Substitutions in a minibinder against a Nocardiaceae exonuclease domain-containing protein

The surface covered by this binder was a patchwork of loops and helices, mixing phenylalanines, prolines and aliphatic side chains with polar and charged groups. It belonged to an exonuclease domain-containing protein from Nocardiaceae. The 63-residue minibinder met it mainly with its first helix, helped by the preceding loop and the second helix. All structures and outcomes described here were computed, and none was checked by experiment.

Target sequence: MKGRQLIVVDVHTTGPSFEAHDVFELAAIDVASGRVWDLALPIEARQLERADPTFLQLSGYHRRRLEEKAQQDLPAIAVELAALGDALAGNTLGGADPEIHAAFLSKLLHRHGVRARWHHLPADIAALTAGAHGISATNIPRLEVCCELWNVALPEFPSAMERAQAVAECFAAFDRSSGRESMMATLGWD

Starting binder sequence: NDNFPYEKYTRMELGFVLRQLKKGYREVSRLNPPDAEEQRAFILRRIRAVRKLLGEDPDSRDL

The predicted pose of the binder on its target:
Amino acid sequence: MKGRQLIVVDVHTTGPSFEAHDVFELAAIDVASGRVWDLALPIEARQLERADPTFLQLSGYHRRRLEEKAQQDLPAIAVELAALGDALAGNTLGGADPEIHAAFLSKLLHRHGVRARWHHLPADIAALTAGAHGISATNIPRLEVCCELWNVALPEFPSAMERAQAVAECFAAFDRSSGRESMMATLGWD
Amino acid sequence: NDNFPYEKYTRMELGFVLRQLKKGYREVSRLNPPDAEEQRAFILRRIRAVRKLLGEDPDSRDL
């Protein structure tokens, strides 16, 4: 029987507020199939006026010319988001601090009329990394530290896709370190 | 303009902005651009404001 698949999701937003700010870059990776979503989304001038400058700087919004690269074909965006919703349905959303990414993704999908019902328990690579590496529950590591601990490359000022790729690699390293694959092979565990 | 409406944010949103501000602070410090001192000061004012709303020590050295 097929179990739940892991879908890594990462977003760059104009700022921290779910009400006031918007997603301008979305990445997702279905780790089993290898399918990826890598979307630059249009942001209106009014939204940029409300943007947090640190958020724009860290994402490289202006440096990467995301305004120019943003997909302008709204029906094409809706098609890609519907496909992502289908991939997430009944599956596990994963990330570093996945509740933040899930909240912004929910807002984005709702705006485009996409209904998605991923599994209610997200996969948090930072918490798993802390457990695997003996780090206190009161000091959950940030993504950069997770990448160091798993020997995974993470560029400076990473795009949403670069972060999602690094997170997917951290999940793979976690699975190897946990003995899950070895236990399944040795004991015939399902 | 330093007028950010942080008092309207939820605790989750305050945590999110704090993490991003700390990352911005570390980035400015590593790259050390010509205006690094000014950029750090701007970010630190915002960090202090967010920390106060979270009930944390605004002068914490955890950056």

Each design carried one substitution in the binder and was compared with the parent, meaning the best design up to that point.

1. The substitution p.Glu13Asp shortened a first-helix glutamate that lay against target Pro16, Ser17 and Phe18, hydrogen bonding to Ser17 and the Phe18 backbone. Predicted affinity was far lower, and the starting design remained the parent. The variant could not be placed reliably on the target. Aspartate keeps the charge but is one methylene shorter, which suggested that reach mattered for these hydrogen bonds.

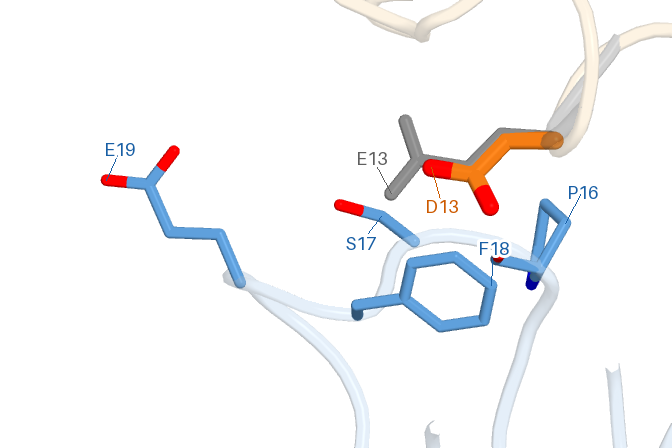
p.Glu13Asp laid onto the parent's pose, with the old side chain gray, the new one orange, and target Pro16, Ser17, Phe18 and Glu19 blue. Throughout, dashed lines are the polar contacts of just the one model drawn; the description keeps to bonds found in a majority of the models.

2. Binder Arg30, further along the same helix, formed a salt bridge with target Glu156. With p.Arg30Ser, the design came out far behind in the prediction. Serine hydrogen bonded to Glu156, while binder Phe42 lost contact with target Pro53. A neutral hydroxyl was probably a poor replacement for the charge pair.

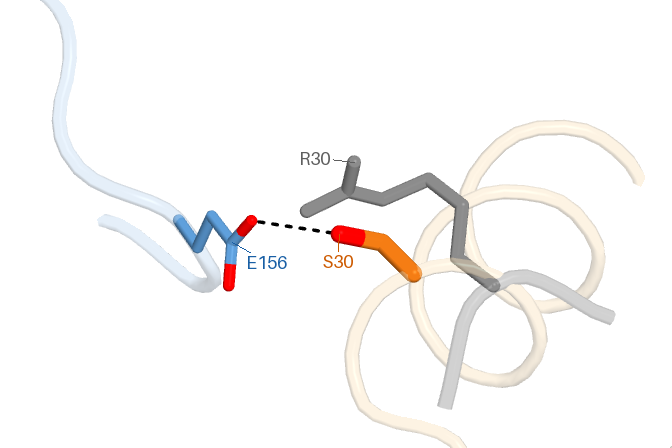
p.Arg30Ser beside target Glu156.

3. In p.Glu27Ile, a first-helix acid resting on target Phe157 gave way to a branched hydrocarbon. The calculation favored this design, and it became the parent. Isoleucine touched the same ring, so the gain may have come from removing a negative charge next to an aromatic surface and the acidic target Glu156.

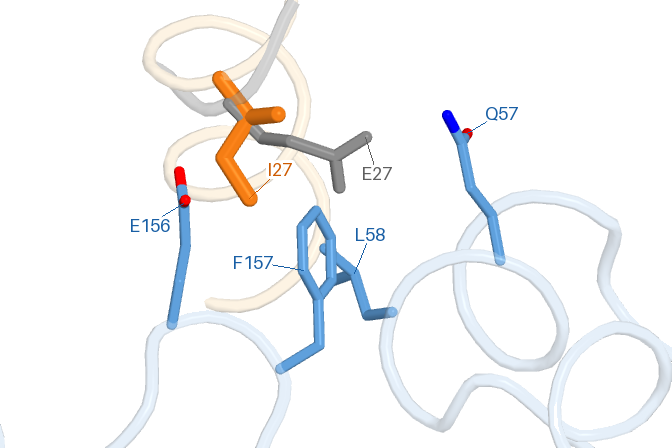
p.Glu27Ile with target Gln57, Leu58, Glu156 and Phe157.

4. The substitution p.Lys23Trp replaced a first-helix lysine that leaned on target Leu58 and formed a salt bridge with Glu144. Predicted affinity was lower, so lysine stayed. Tryptophan kept Leu58 and reached target Pro158, and binder Arg26 took up the pairing with Glu144, but binder Met12 lost target Phe18. The new contacts apparently did not repay those given up.

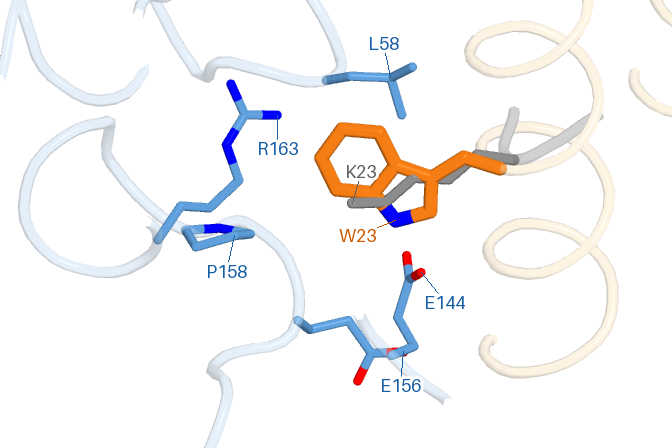
p.Lys23Trp among target Leu58, Glu144, Glu156, Pro158 and Arg163.

5. Binder Ile27, in contact with target Phe157, was made smaller and more polar by p.Ile27Thr. The design came out about level in the prediction, and the parent kept isoleucine. Threonine also lay against Phe157. Both residues are uncharged and branched at the beta carbon, features that may have mattered more here than hydrophobicity alone.

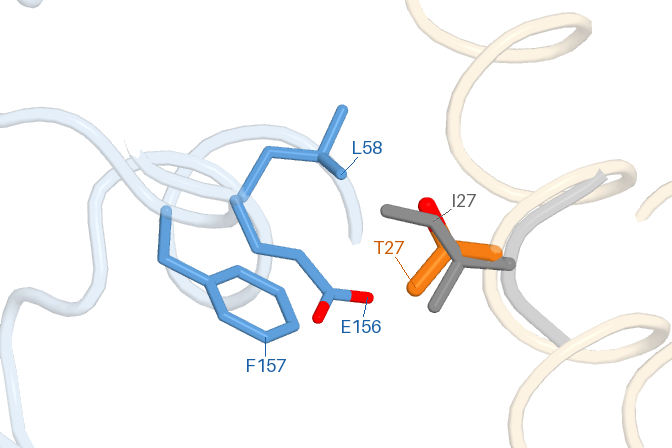
p.Ile27Thr near target Leu58, Glu156 and Phe157.

6. Arg26 of the binder's first helix sat against target Arg142, putting like charges close together, and p.Arg26Asp reversed its charge. The calculation disfavored the change. Aspartate did form a salt bridge with Arg142, but binder Lys23 now pressed against target Glu144 and lay near the positive target Arg163. Repulsion from Arg163, or aspartate's poor fit to helices, may have outweighed the new pair.

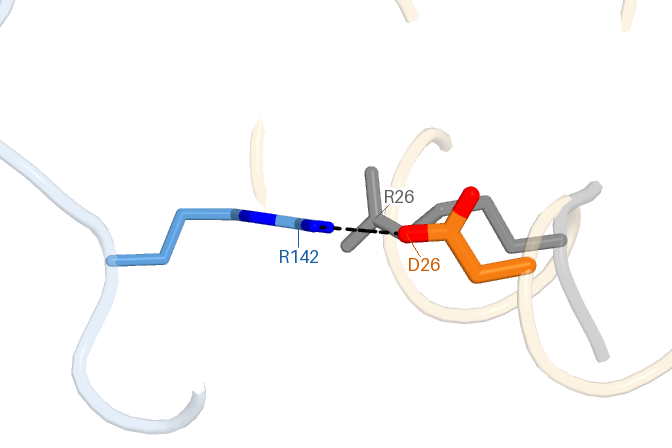
p.Arg26Asp opposite target Arg142.

7. The substitution p.Phe16Asp exchanged a first-helix ring nestled among target Pro16, Phe55, Ile100 and Phe104 for a small acid. Predicted affinity was far lower, and no dependable binding arrangement emerged. The change probably emptied a hydrophobic pocket and set a charge, costly to strip of water, at its mouth.

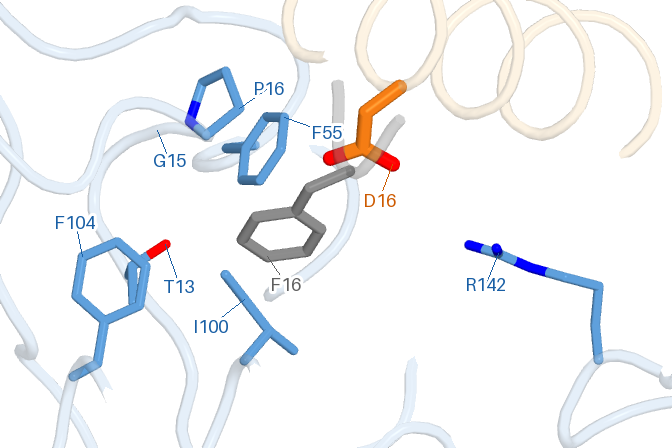
p.Phe16Asp with target residues including Pro16, Phe55, Ile100 and Phe104.

8. Binder Met12, early in the first helix, touched target Phe18, Glu99 and Ile100 in the parent. Trimming it with p.Met12Ala put the design far behind in the prediction. The binder's position on the target became uncertain, presumably because a methyl group could not span the space between Phe18 and Ile100 as the long, nonpolar methionine had.

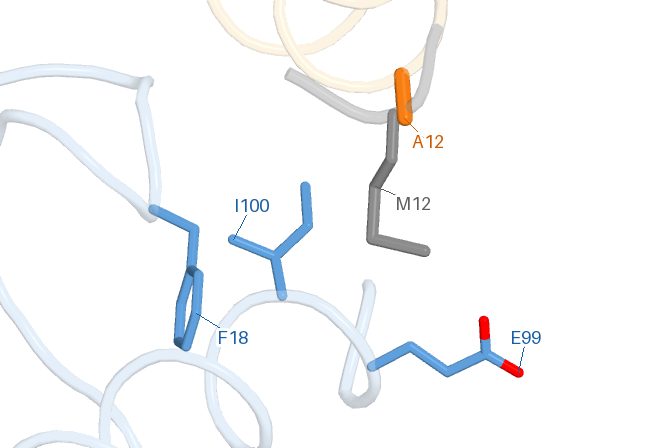
p.Met12Ala facing target Phe18, Glu99 and Ile100.

9. In p.Gln20Trp, a large ring replaced a glutamine that met target Phe55 and Leu58 from the middle of the first helix. This design was disfavored by the calculation. Tryptophan retained both neighbors and added target His12 and Thr54, so the contacts alone did not explain the loss. Crowding at the center of the interface was one possibility.

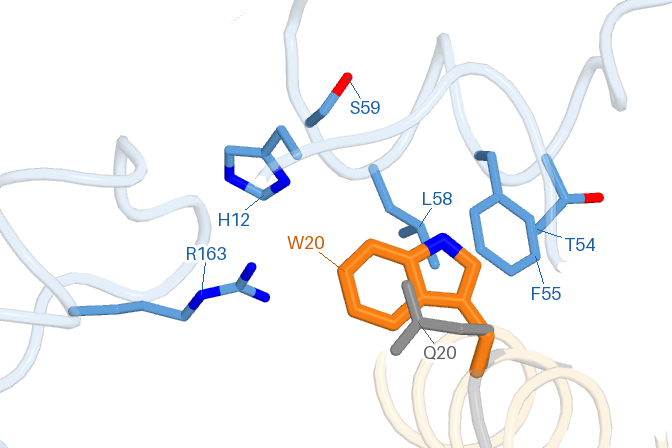
p.Gln20Trp with target residues including His12, Thr54, Phe55 and Leu58.

10. The substitution p.Glu13Gly removed the side chain that hydrogen bonded to target Ser17 and the Phe18 backbone. Predicted affinity fell far below the parent's, and the modelled complex was unreliable. Glycine offers no side chain to hold that loop, and its flexibility may also have loosened the helix.

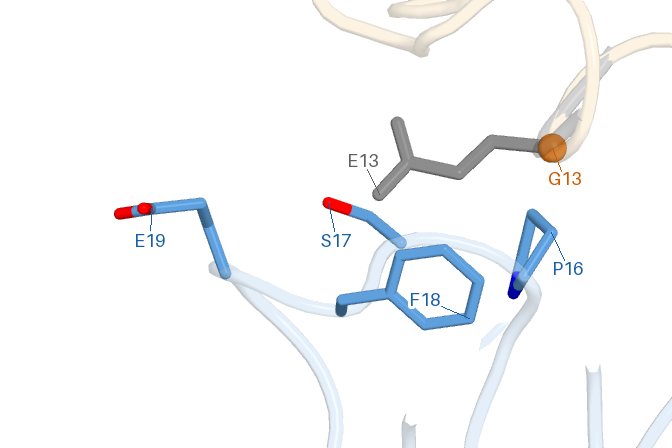
p.Glu13Gly overlaid on the parent's pose, beside target Pro16 through Glu19.

11. With p.Phe16Gln, a neutral amide replaced the ring surrounded by target Pro16, Phe55, Ile100 and Phe104. The calculation strongly disfavored it and gave no trustworthy placement. Since glutamine fared poorly even without aspartate's charge, the loss of nonpolar bulk was the likely common cause.

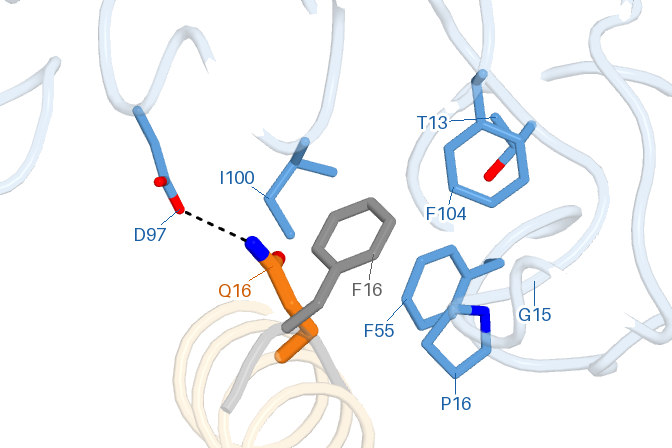
p.Phe16Gln amid target residues including Pro16, Phe55, Ile100 and Phe104.

12. Binder Tyr9, in the loop before the first helix, covered target Pro16 and Ser17. The design carrying p.Tyr9Thr came out behind in the prediction. Threonine made no lasting contact with the target, and binder Glu13 lost its hydrogen bond to Ser17, although binder Phe4 gained contact with Pro16. The tyrosine ring probably supplied packing that the shorter threonine could not.

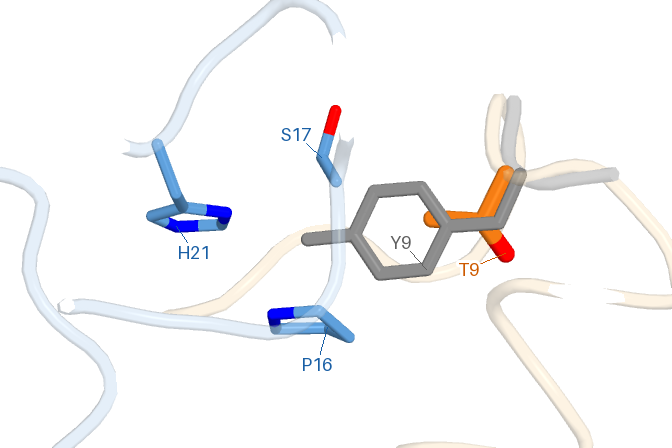
p.Tyr9Thr next to target Pro16, Ser17 and His21.

13. The substitution p.Leu21Asn changed a first-helix leucine resting on target Thr54. Predicted affinity was essentially unchanged, and leucine was retained. Asparagine only grazed Thr54, binder Glu13 lost its bond to target Ser17, and binder Val17 parted from target Phe55. The contacts did not explain why these losses cost so little.

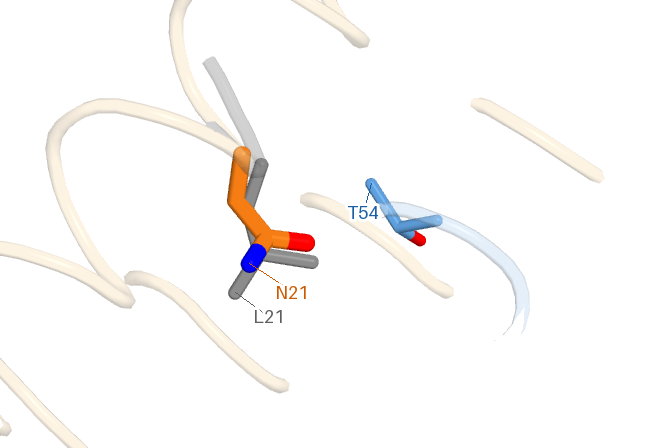
p.Leu21Asn beside target Thr54.

14. Ile43, in the binder's second helix, had no persistent contact with the target, and p.Ile43Leu swapped it for its isomer. This design came out ahead in the prediction and became the parent. Leucine merely brushed target Thr54, hardly enough to explain the gain. Its greater preference for helices, or a better fit within the binder, may have contributed.

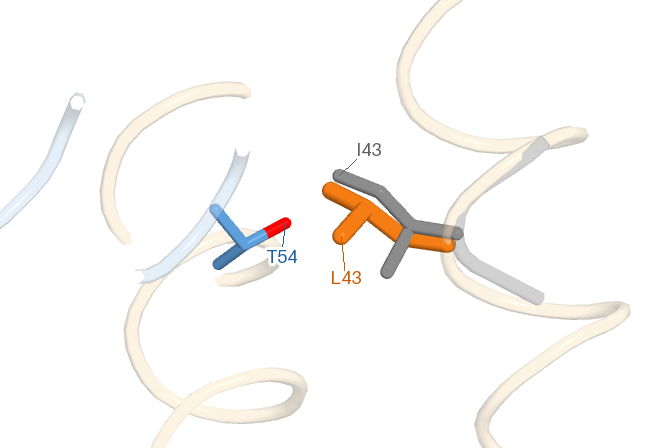
p.Ile43Leu near target Thr54.

15. In p.Met12Asp, a short acid replaced the methionine lying against target Phe18 and Ile100. Predicted affinity was far lower, with no well-defined complex. As with alanine, nonpolar reach was probably missed, and nearby target Glu99 may also have repelled the charge.

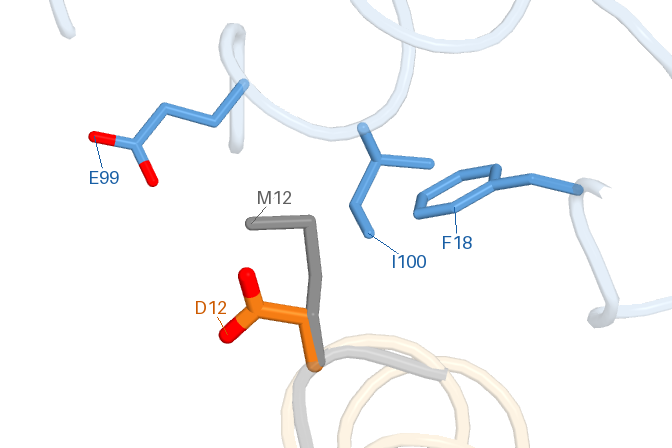
p.Met12Asp superimposed on the parent's pose, with target Phe18, Glu99 and Ile100.

16. Binder Leu43, in light contact with target Thr54, became small and polar through p.Leu43Ser. The calculation disfavored this design, so leucine stayed. Serine made no consistent target contact and may have supported the second helix less well.

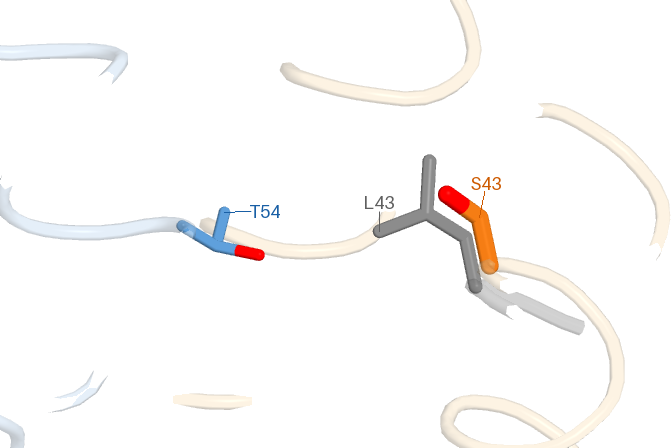
p.Leu43Ser with target Thr54.

17. The substitution p.Glu13Val put a nonpolar branch in place of the carboxylate hydrogen bonded to target Ser17 and the Phe18 backbone. The design came out far behind in the prediction, its orientation unresolved. Together with aspartate and glycine, valine suggested that this position needed both length and hydrogen bond acceptors.

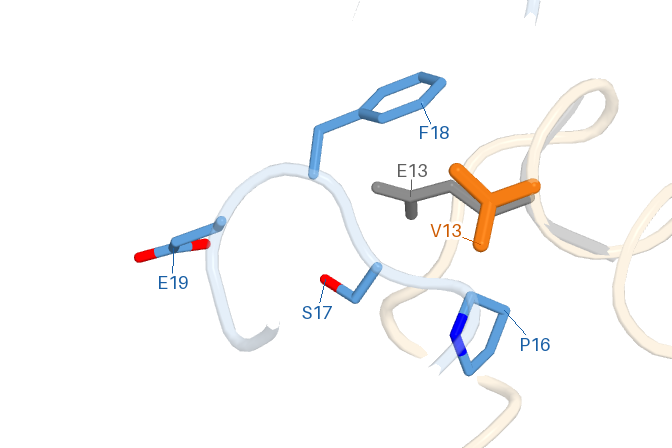
p.Glu13Val laid onto the parent's pose, beside target Pro16 through Glu19.

18. Val17 of the binder's first helix touched target Pro16 and Phe55, and p.Val17Leu lengthened it. Predicted affinity was higher, and the substitution was kept. Leucine retained Pro16 but not Phe55, and binder Phe4 lost target Pro53, so the contacts did not account for the gain. A steadier helix or a snugger fit against Pro16 was plausible.

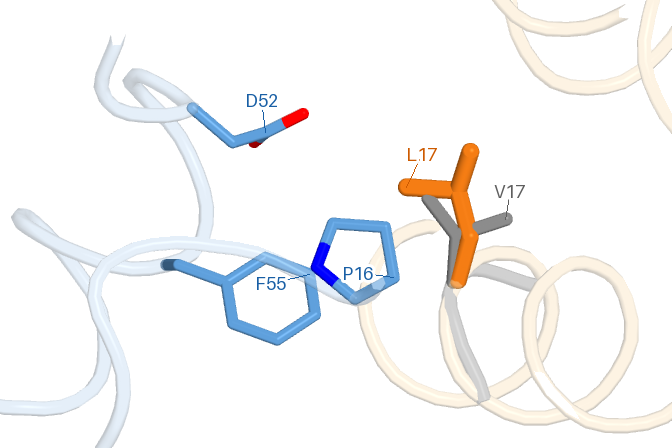
p.Val17Leu with target Pro16, Asp52 and Phe55.

The best design combined p.Glu27Ile, p.Ile43Leu and p.Val17Leu. Its predicted affinity was far higher than that of the starting design, and its interface was modelled with confidence.

Final binder sequence: NDNFPYEKYTRMELGFLLRQLKKGYRIVSRLNPPDAEEQRAFLLRRIRAVRKLLGEDPDSRDL

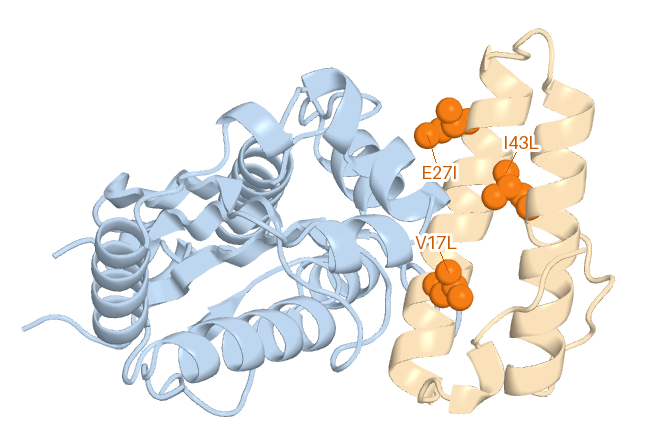
The final complex, with the target pale blue, the binder pale orange, and side chains that differ from the start as orange spheres.

Against this target, the predictions favored a binder anchored by a long nonpolar Met12 against target Phe18 and Ile100, Glu13 hydrogen bonded to the target loop at Ser17 and Phe18, an aromatic Phe16 in the hydrophobic pocket, and a positive Arg30 paired with target Glu156. In supporting roles, they preferred the binder's Tyr9 ring, Lys23 beside target Glu144, and an uncharged isoleucine or threonine at binder position 27. Leucine was favored at binder positions 17 and 43, while position 21 tolerated asparagine. The predictions argued against shortening the anchors, making binder positions 12 or 16 polar, or placing tryptophan at 20 or 23 or aspartate at 26, even where these made new contacts.